# Side-chain changes in a minibinder against a MaoC-like protein

The target was a MaoC-like domain-containing protein from Burkholderiaceae. Its site combined a largely hydrophobic helical surface, edged with charged residues, and an adjoining glycine-containing loop.

Target sequence: MGLSYEDMVVGTTTEIGKHTFTREEIVEFAEKFDPQPFHLDEAAAAASPFRGLVASGWHTCSVMMGMLVRNAIAGSTSMGSPGIDEIRWLKPVRVGDTITMMNAVLDKRVSESKPDRGIVSTQWEGINQHGETVITVRSKGLFGLRNPGAAS

Starting 65-residue minibinder: GLSVEEQFLLFLLYFMRAPTAGDNGDDADDDADDEQSTSPAAKRRRALHPIVEPEYRRLERKLLQ

Structure prediction before any mutation:
């Protein structure tokens, strides 16, 4: 009984999950994928405009994807995504920050050429423990219909 | 759970467009209708890349365990 296209309600926002960033994971990710000094070295980070160690923006995206898969996409009728429309990294994510992921359904429509599925436009929002939005991601997902031909 | 590299890969794979230049133009493009064009651009289903899909599903299963 996973989510399908019909379960997506335009105008709703749902809390997907929370994640607390540790120093160890921030360094581990950056060593492999974004080895800039302010993601790796405390002294370099303190001297940078960030004034302290910060997570790579790609790390934040990866954490949010994992939460979404675990809590919403796994077992759903998801057929993947045609891509991301926009990512905005609005504020630094620091050691010890807890990011709450929110998922807003902006719009949806049934595919004209392949009416067994619909296109769902969403915005992810990551909010820190201070109530500040640190990231937004706008994208589209493809979801199968539970009842093709009855959807409107 | 997933390692940090597996988490990043899961993210990248979910958003990867189908390999044959599969066109979701009429499915994923809200501001364009190219039905008037019968050009060589093939109309194909948009889904996870066939080479990538097994790895995405493997990571998904591992995440859920």
């Amino acid at each position: 009984m996973g989510l399908s296209y019909e379960d997506m309600v335009v105008g709703t926002t749902t809390e997907i999950g929370k994640h607390t960033f540790t120093r160890e994971e921030i360094v581990e990710f950056a060593e492999k994928f974004d080895p800039q000094p302010f993601h790796l070295d405390e002294a370099a980070a303190a001297a940078s405009p960030f004034r302290g160690l910060v997570a790579s923006g790609w790390h934040t995206c990866s954490v949010m994807m994992g939460m979404l898969v675990r809590n919403a996409i796994a077992g759903s009728t998801s057929m993947g995504s045609p891509g991301i429309d926009e990512i905005r990294w609005l504020k630094p994510v620091r050691v010890g920050d807890t990011i709450t992921m929110m998922n807003a359904v902006l719009d949806k429509r049934v595919s004209e050429s392949k009416p067994d599925r619909g296109i769902v436009s969403t915005q992810w929002e990551g909010i820190n423990q201070h109530g500040e939005t640190v990231i937004t991601v706008r994208s589209k997902g493809l979801f199968g219909l539970r009842n093709p031909g009855a959807a409107s | 759970g997933l390692s940090v590299e597996e988490q990043f890969l899961l993210f990248l794979l979910y958003f990867m467009r189908a390999p044959t230049a599969g066109d979701n133009g009429d499915d994923a493009d809200d501001d364009a209708d190219d039905e008037q064009s019968t050009s060589p651009a093939a109309k194909r289903r948009r889904a996870l890349h066939p080479i990538v899909e097994p790895e995405y599903r493997r990571l998904e299963r591992k995440l859920l365990q």

All structures and effects described here came from computation, not experiment.

In the starting design, binder helix 1 laid Phe8, Phe11, Tyr14 and Phe15 across the site. A long acidic loop led to helix 2, whose Glu60, Leu63 and Leu64 met the target around Arg70 and Ala74. Each trial was compared with the parent, the best design up to that point.

## Trial 1: F11Y/L63I

F11Y/L63I amounted to a large downgrade in predicted binding and was discarded. Binder Phe11 had sat among target Trp58, Cys61, Met65, Ile84 and Trp124, while binder Leu63 had touched target Gly66, Val69 and Arg70. The variant could not be placed reliably. Burying a hydroxyl in a nonpolar pocket may have been costly, as may a β-branched residue in helix 2, but the effects were not separated.

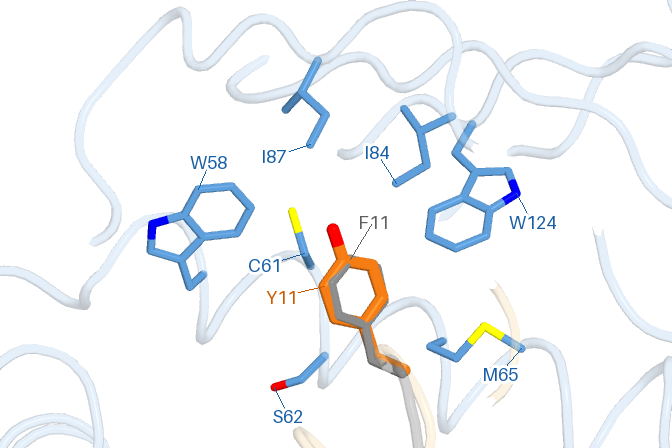
F11Y near target Trp58, Met65, Ile84 and Trp124, with the old side chain gray, the new one orange and target residues blue. Here and below, any dashes link polar atoms that lie close in one sampled model; some don't hold up in repeat predictions, and the text doesn't count them.

## Trial 2: D30G

Introduced into the binder, D30G left predicted affinity about the same, and the parent was retained. Neither aspartate nor glycine made a lasting target contact from this loop position, consistent with the neutral result.

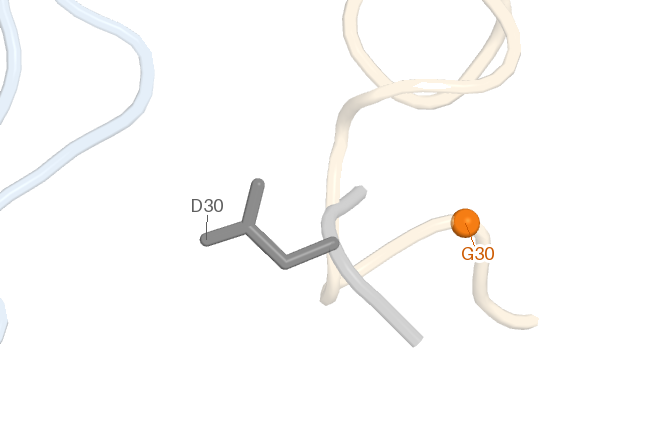
D30G, with the old binder laid onto the new pose and no target residue near enough to draw.

## Trial 3: N24D

The N24D change was roughly neutral for modelled binding and was not kept. Asn24 in the binder loop had no regular partner, whereas Asp24 formed a salt bridge with target Arg109, and the pose shifted. An exposed ion pair may barely repay the cost of shedding water and ordering a flexible loop.

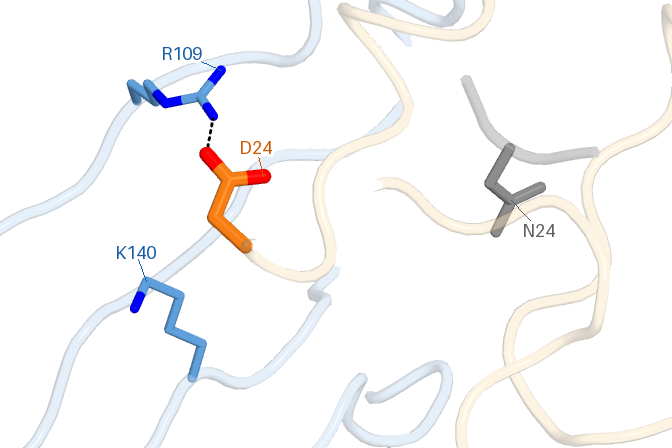
N24D near target Arg109 and Lys140, with the old binder laid onto the new pose.

## Trial 4: D27E/L64D

Carrying D27E/L64D, the binder was predicted to attach far less firmly, so the parent stood. Binder Asp27 had only grazed target Lys114, while binder Leu64 had rested against target Arg70 and Ala74. No dependable pose remained. Replacing that nonpolar contact with a short, charged side chain seemed the likelier cause, although the conservative loop change could not be excluded.

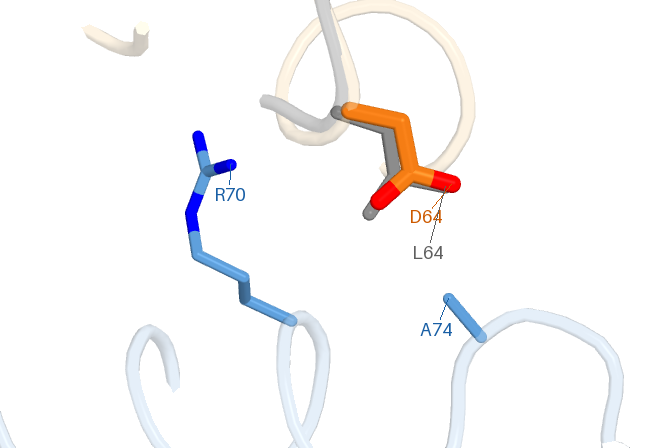
L64D beside target Arg70 and Ala74.

## Trial 5: L63A

L63A was an upgrade to predicted binding, and the variant became the parent. Binder Leu63 had packed against target Gly66, Val69 and Arg70, with a backbone hydrogen bond to Arg70, whereas Ala63 only brushed the last two. Meanwhile, Gln7 on binder helix 1 gained packing against target Ser62 and Gly66 and a hydrogen bond to Arg70. The smaller side chain apparently made room for a more useful contact from the other helix.

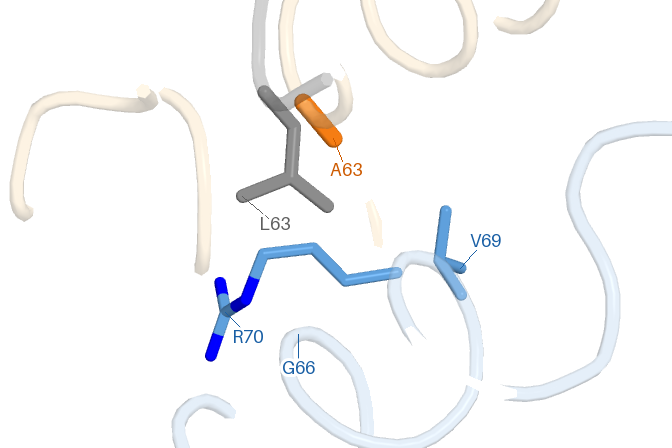
L63A beside target Gly66, Val69 and Arg70.

## Trial 6: E60I/L64K

Introducing E60I/L64K severely compromised computed affinity, and the pair was dropped. Binder Glu60 and Leu64 had both contacted target Ala74, and the variant had no well-defined placement. Lysine may have been repelled by target Arg70. Loss of leucine packing would fit both this trial and trial 4, but neither isolated position 64.

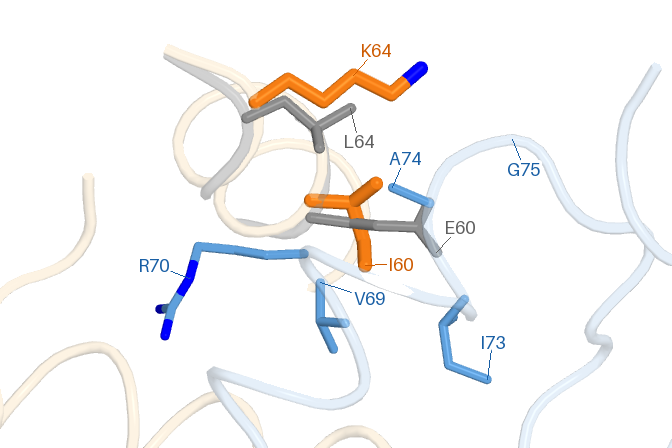
E60I/L64K near target Val69, Arg70, Ile73 and Ala74.

## Trial 7: P19I/T38P

The P19I/T38P change helped predicted binding and was carried forward alongside L63A. Neither binder position held a steady target contact before or after, but the pose moved. Binder Arg17 exchanged packing on target Pro82 for Met79 and Gly80 and hydrogen-bonded to the backbone of target Ser78. Binder Phe11 and Ala47 lost contact with target Trp58 and Met79, respectively. Removing a proline from helix 1 or stiffening the loop with a new one may have reseated the binder, though neither could be credited alone.

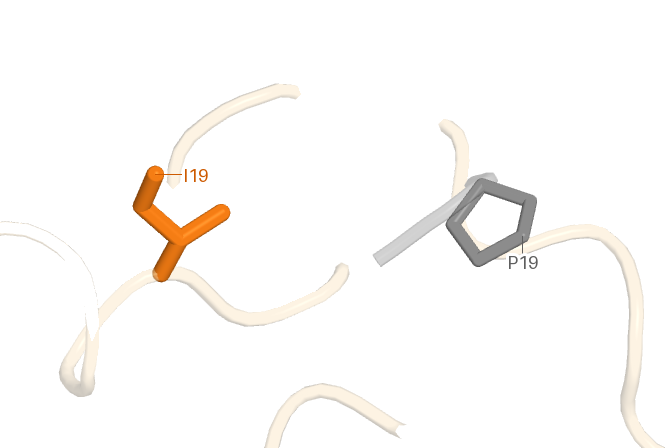
P19I, with the old binder laid onto the new pose and no target residue within drawing range.

## Trial 8: Y14V

With Y14V, the binder was expected to hold the target far less firmly, and tyrosine was retained. Binder Tyr14 had contacted target Met65, Ile73, Gly80 and Ser81, sharing a backbone-to-backbone hydrogen bond with Ser81. The valine variant found no convincing pose. Valine was probably too short to span the target's helix and loop, and the lost ring may also have positioned the backbone bond.

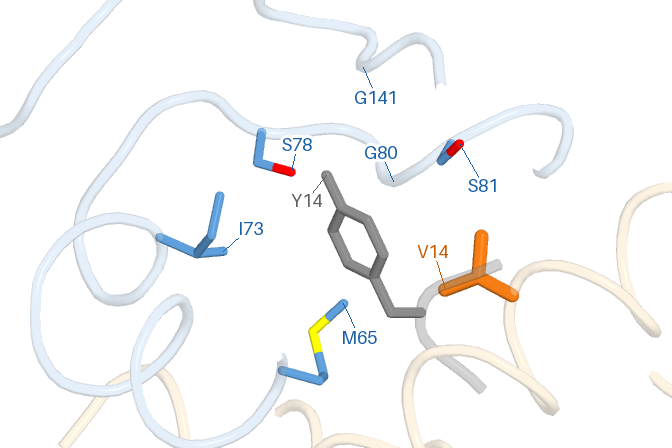
Y14V near target Met65, Ile73, Gly80 and Ser81, with the variant laid onto the parent's pose.

## Trial 9: F8N/F15K

F8N/F15K represented a major downgrade to modelled binding and was rejected. Binder Phe8 had nestled among target Phe29, Phe33, Trp58 and Ser62, and binder Phe15 had covered target Ser81, Gly83 and Ile84. No reliable complex emerged. A small amide and a charged amine were presumably poor substitutes for aromatic packing, though their shares of the loss were unknown.

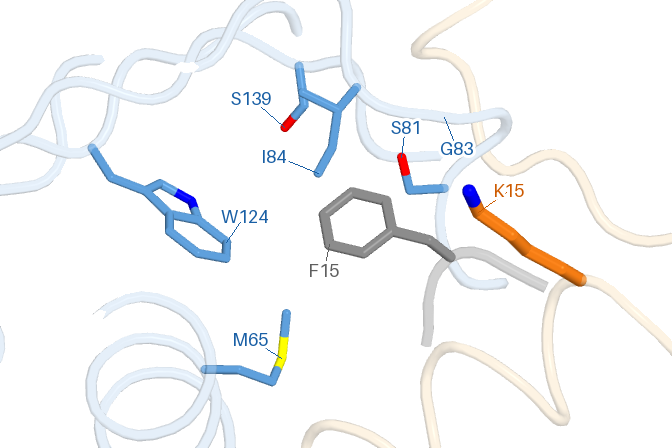
F15K near target Ser81, Gly83, Ile84 and Trp124, with the variant laid onto the parent's pose.

## Trial 10: K43A/P50R

Introduced together, K43A/P50R improved predicted affinity, and both joined the parent. These helix 2 positions had no persistent target contact in either design. Elsewhere, binder Ala18 gained packing on target Gly80 and binder Asp23 on target Leu142, while binder Phe11 and Phe15 both lost target Trp124. Adding alanine and removing proline may have steadied the helix, but the contacts alone did not explain the gain.

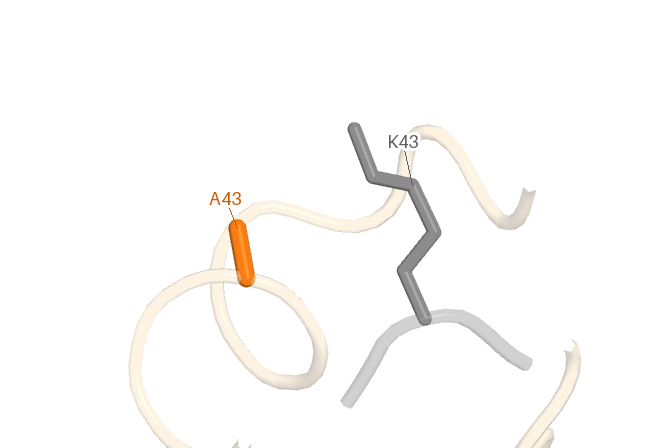
K43A, with the old binder laid onto the new pose and no target residue close enough to show.

## Trial 11: D33S/A63Y

Carrying D33S/A63Y, the binder was modelled as attaching far less firmly, and neither change was kept. Binder Ser33 lost the aspartate's marginal contact with target Lys114, which gained a salt bridge to binder Glu35. Binder Tyr63 packed against target Gly66 and Arg70 and restored the backbone hydrogen bond to Arg70, but binder Gln7 lost target Ser62 and Gly66. This partial reversal of trial 5 suggested that bulk at position 63 displaced Gln7, although D33S may have contributed.

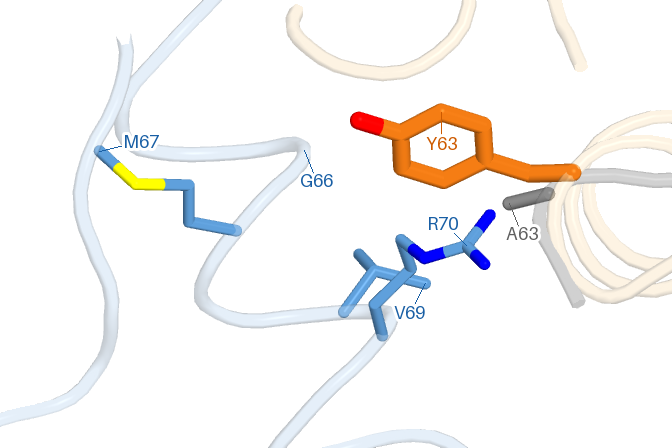
A63Y beside target Gly66, Met67, Val69 and Arg70.

## Trial 12: F8Q/D26W

The F8Q/D26W variant was predicted to grip the target much less firmly, leaving the parent in place. Binder Phe8 had occupied the target's aromatic patch, and the backbone of binder Asp26 had hydrogen-bonded to target Arg109. The variant's position was unresolved. As in trial 9, an amide probably could not replace the ring, though a bulky tryptophan in the acidic loop may also have interfered.

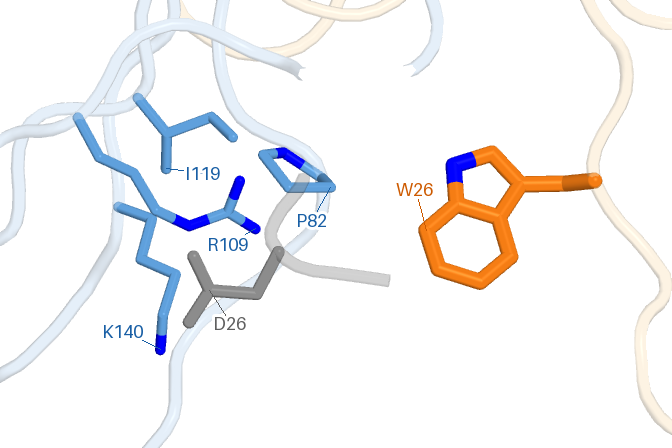
D26W near target Pro82, Arg109, Ile119 and Lys140, with the variant laid onto the parent's pose.

## Trial 13: F15H/A63Y

F15H/A63Y was a steep downgrade to computed binding and was set aside. Binder His15 kept the phenylalanine's contacts with target Ser81, Gly83 and Ile84 but lost Met65. Binder Tyr63 again engaged target Gly66 and Arg70 while binder Gln7 lost its packing. New contacts from binder Phe11 to target Trp124 and binder Ile19 to target Pro82 did not compensate. The recurrence strengthened the case for crowding at position 63, though the more polar ring at 15 may have added to the loss.

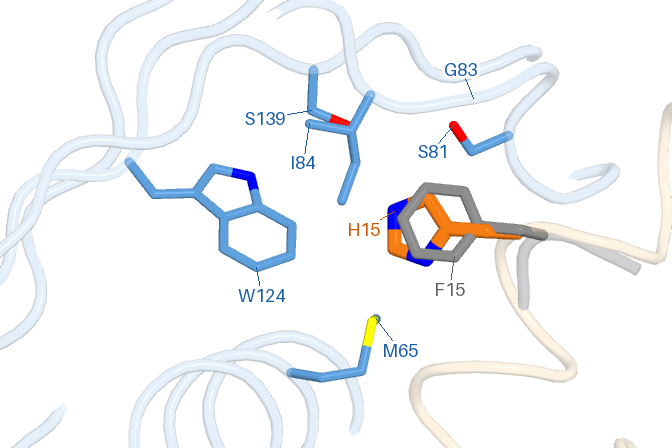
F15H near target Met65, Ser81, Gly83 and Ile84.

## Trial 14: F8P/Y56F

Once introduced, F8P/Y56F sharply reduced predicted affinity, and the parent was unchanged. Binder Tyr56 had only skimmed target Val69 and Ile73, whereas binder Phe8 had been well packed. No trustworthy pose was obtained. Proline seemed the likelier cause, since it removes both the aromatic ring and a backbone hydrogen-bond donor within a helix.

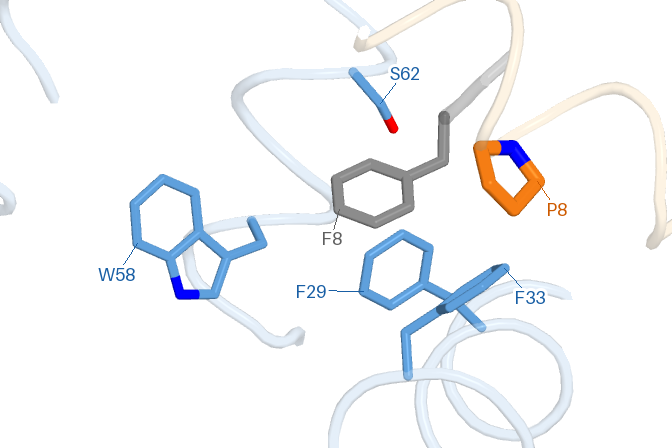
F8P near target Phe29, Phe33, Trp58 and Ser62, with the variant laid onto the parent's pose.

## Trial 15: V4P/L48F

The V4P/L48F change badly hurt modelled binding and was not adopted. Binder Val4 had lain against target Glu28 and Phe29, while binder Leu48 had no stable target contact in this parent. The variant's binding mode was uncertain. Proline may have disturbed the start of helix 1, or phenylalanine the binder's own packing, but the contacts did not settle the cause.

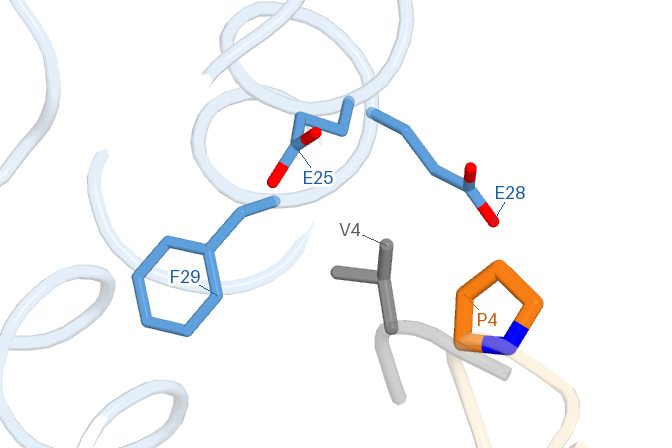
V4P near target Glu25, Glu28 and Phe29, with the variant laid onto the parent's pose.

## Trial 16: E5R/E60Q

Bearing E5R/E60Q, the binder was expected to attach far more weakly, so both glutamates stayed. Binder Arg5 still touched target Lys32 and Phe33 but lost the salt bridge to Lys32. Binder Gln60 kept target Ala74 and added Val69, while binder Gln7 lost target Gly66. Turning an ion pair into neighbouring positive charges was a plausible cause, though E5R was not tested alone.

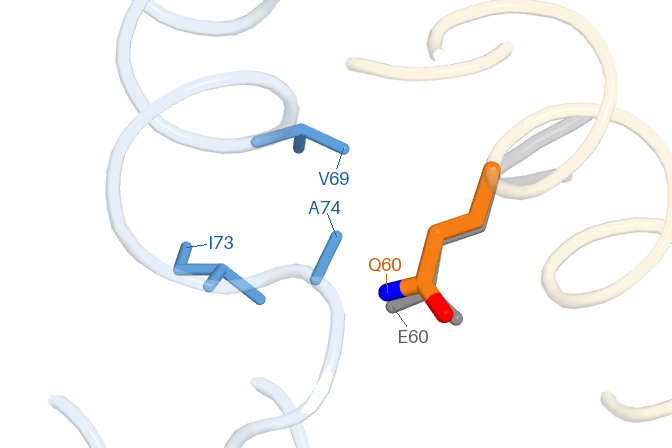
E60Q beside target Val69, Ile73 and Ala74.

## Trial 17: V4W/F15Q

V4W/F15Q was a large downgrade to predicted binding and was discarded. Binder Trp4 kept target Glu28 and Phe29 and also reached His19, Glu25, His59 and Val63. Binder Gln15 hydrogen-bonded to target Ser81 and kept Ile84, but lost Met65 and Gly83. Binder Phe11 traded target Ser62 for Trp58 and Trp124, binder Ala18 gained target Pro82, and binder Gln7 lost target Ser62 and Gly66. The added contacts apparently could not offset the missing ring at 15 or the altered packing of helix 1.

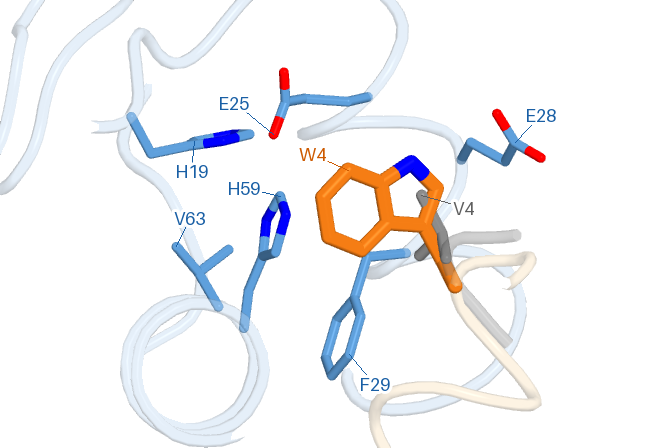
V4W among target His19, Glu25, Glu28, Phe29, His59 and Val63.

## The design carrying P19I/T38P/K43A/P50R/L63A

The best design overall arose in trial 10. Its predicted binding was far better than that of the start, and its interface was modelled with confidence.

Final sequence: GLSVEEQFLLFLLYFMRAITAGDNGDDADDDADDEQSPSPAAARRRALHRIVEPEYRRLERKALQ

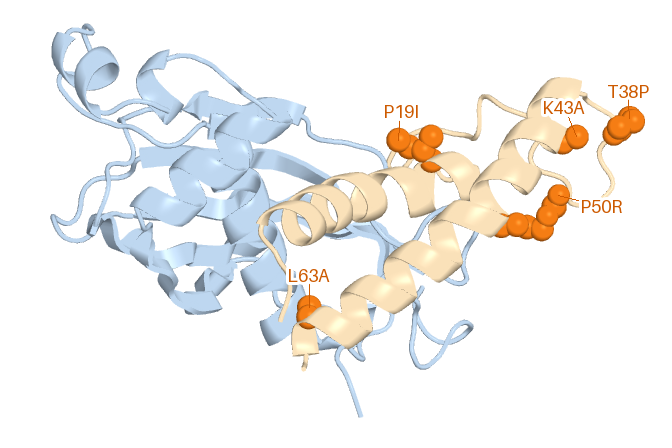
The whole final complex, with the target pale blue, the binder pale orange and side chains that differ from the start as orange spheres.

The predictions favored an aromatic face on binder helix 1. Phe8 met the target's Phe29, Phe33 and Trp58, Phe11 and Phe15 lay against its Met65 and Ile84, and Tyr14 linked its helix and loop. Of these binder rings, only Tyr14 was tested alone. Around them, the favored binder kept a compact valine at 4, an acid at 5 facing target Lys32, a glutamine at 7 bonding to target Arg70, and an arginine at 17 reaching the backbone of target Ser78. Binder Asp23 paired with target Lys114 and Arg117, while binder Glu60 and the nonpolar Leu64 covered target Ala74.

The predicted gains appeared indirect, coming from a small residue at binder position 63 and from paired changes away from the interface that each removed a helical proline. With the caution that most changes came in pairs, the predictions disfavored smaller or more polar replacements for the helix 1 aromatics, proline in that helix, a positive charge at 5, either charge at 64, and bulk at 63, even where it added contacts of its own.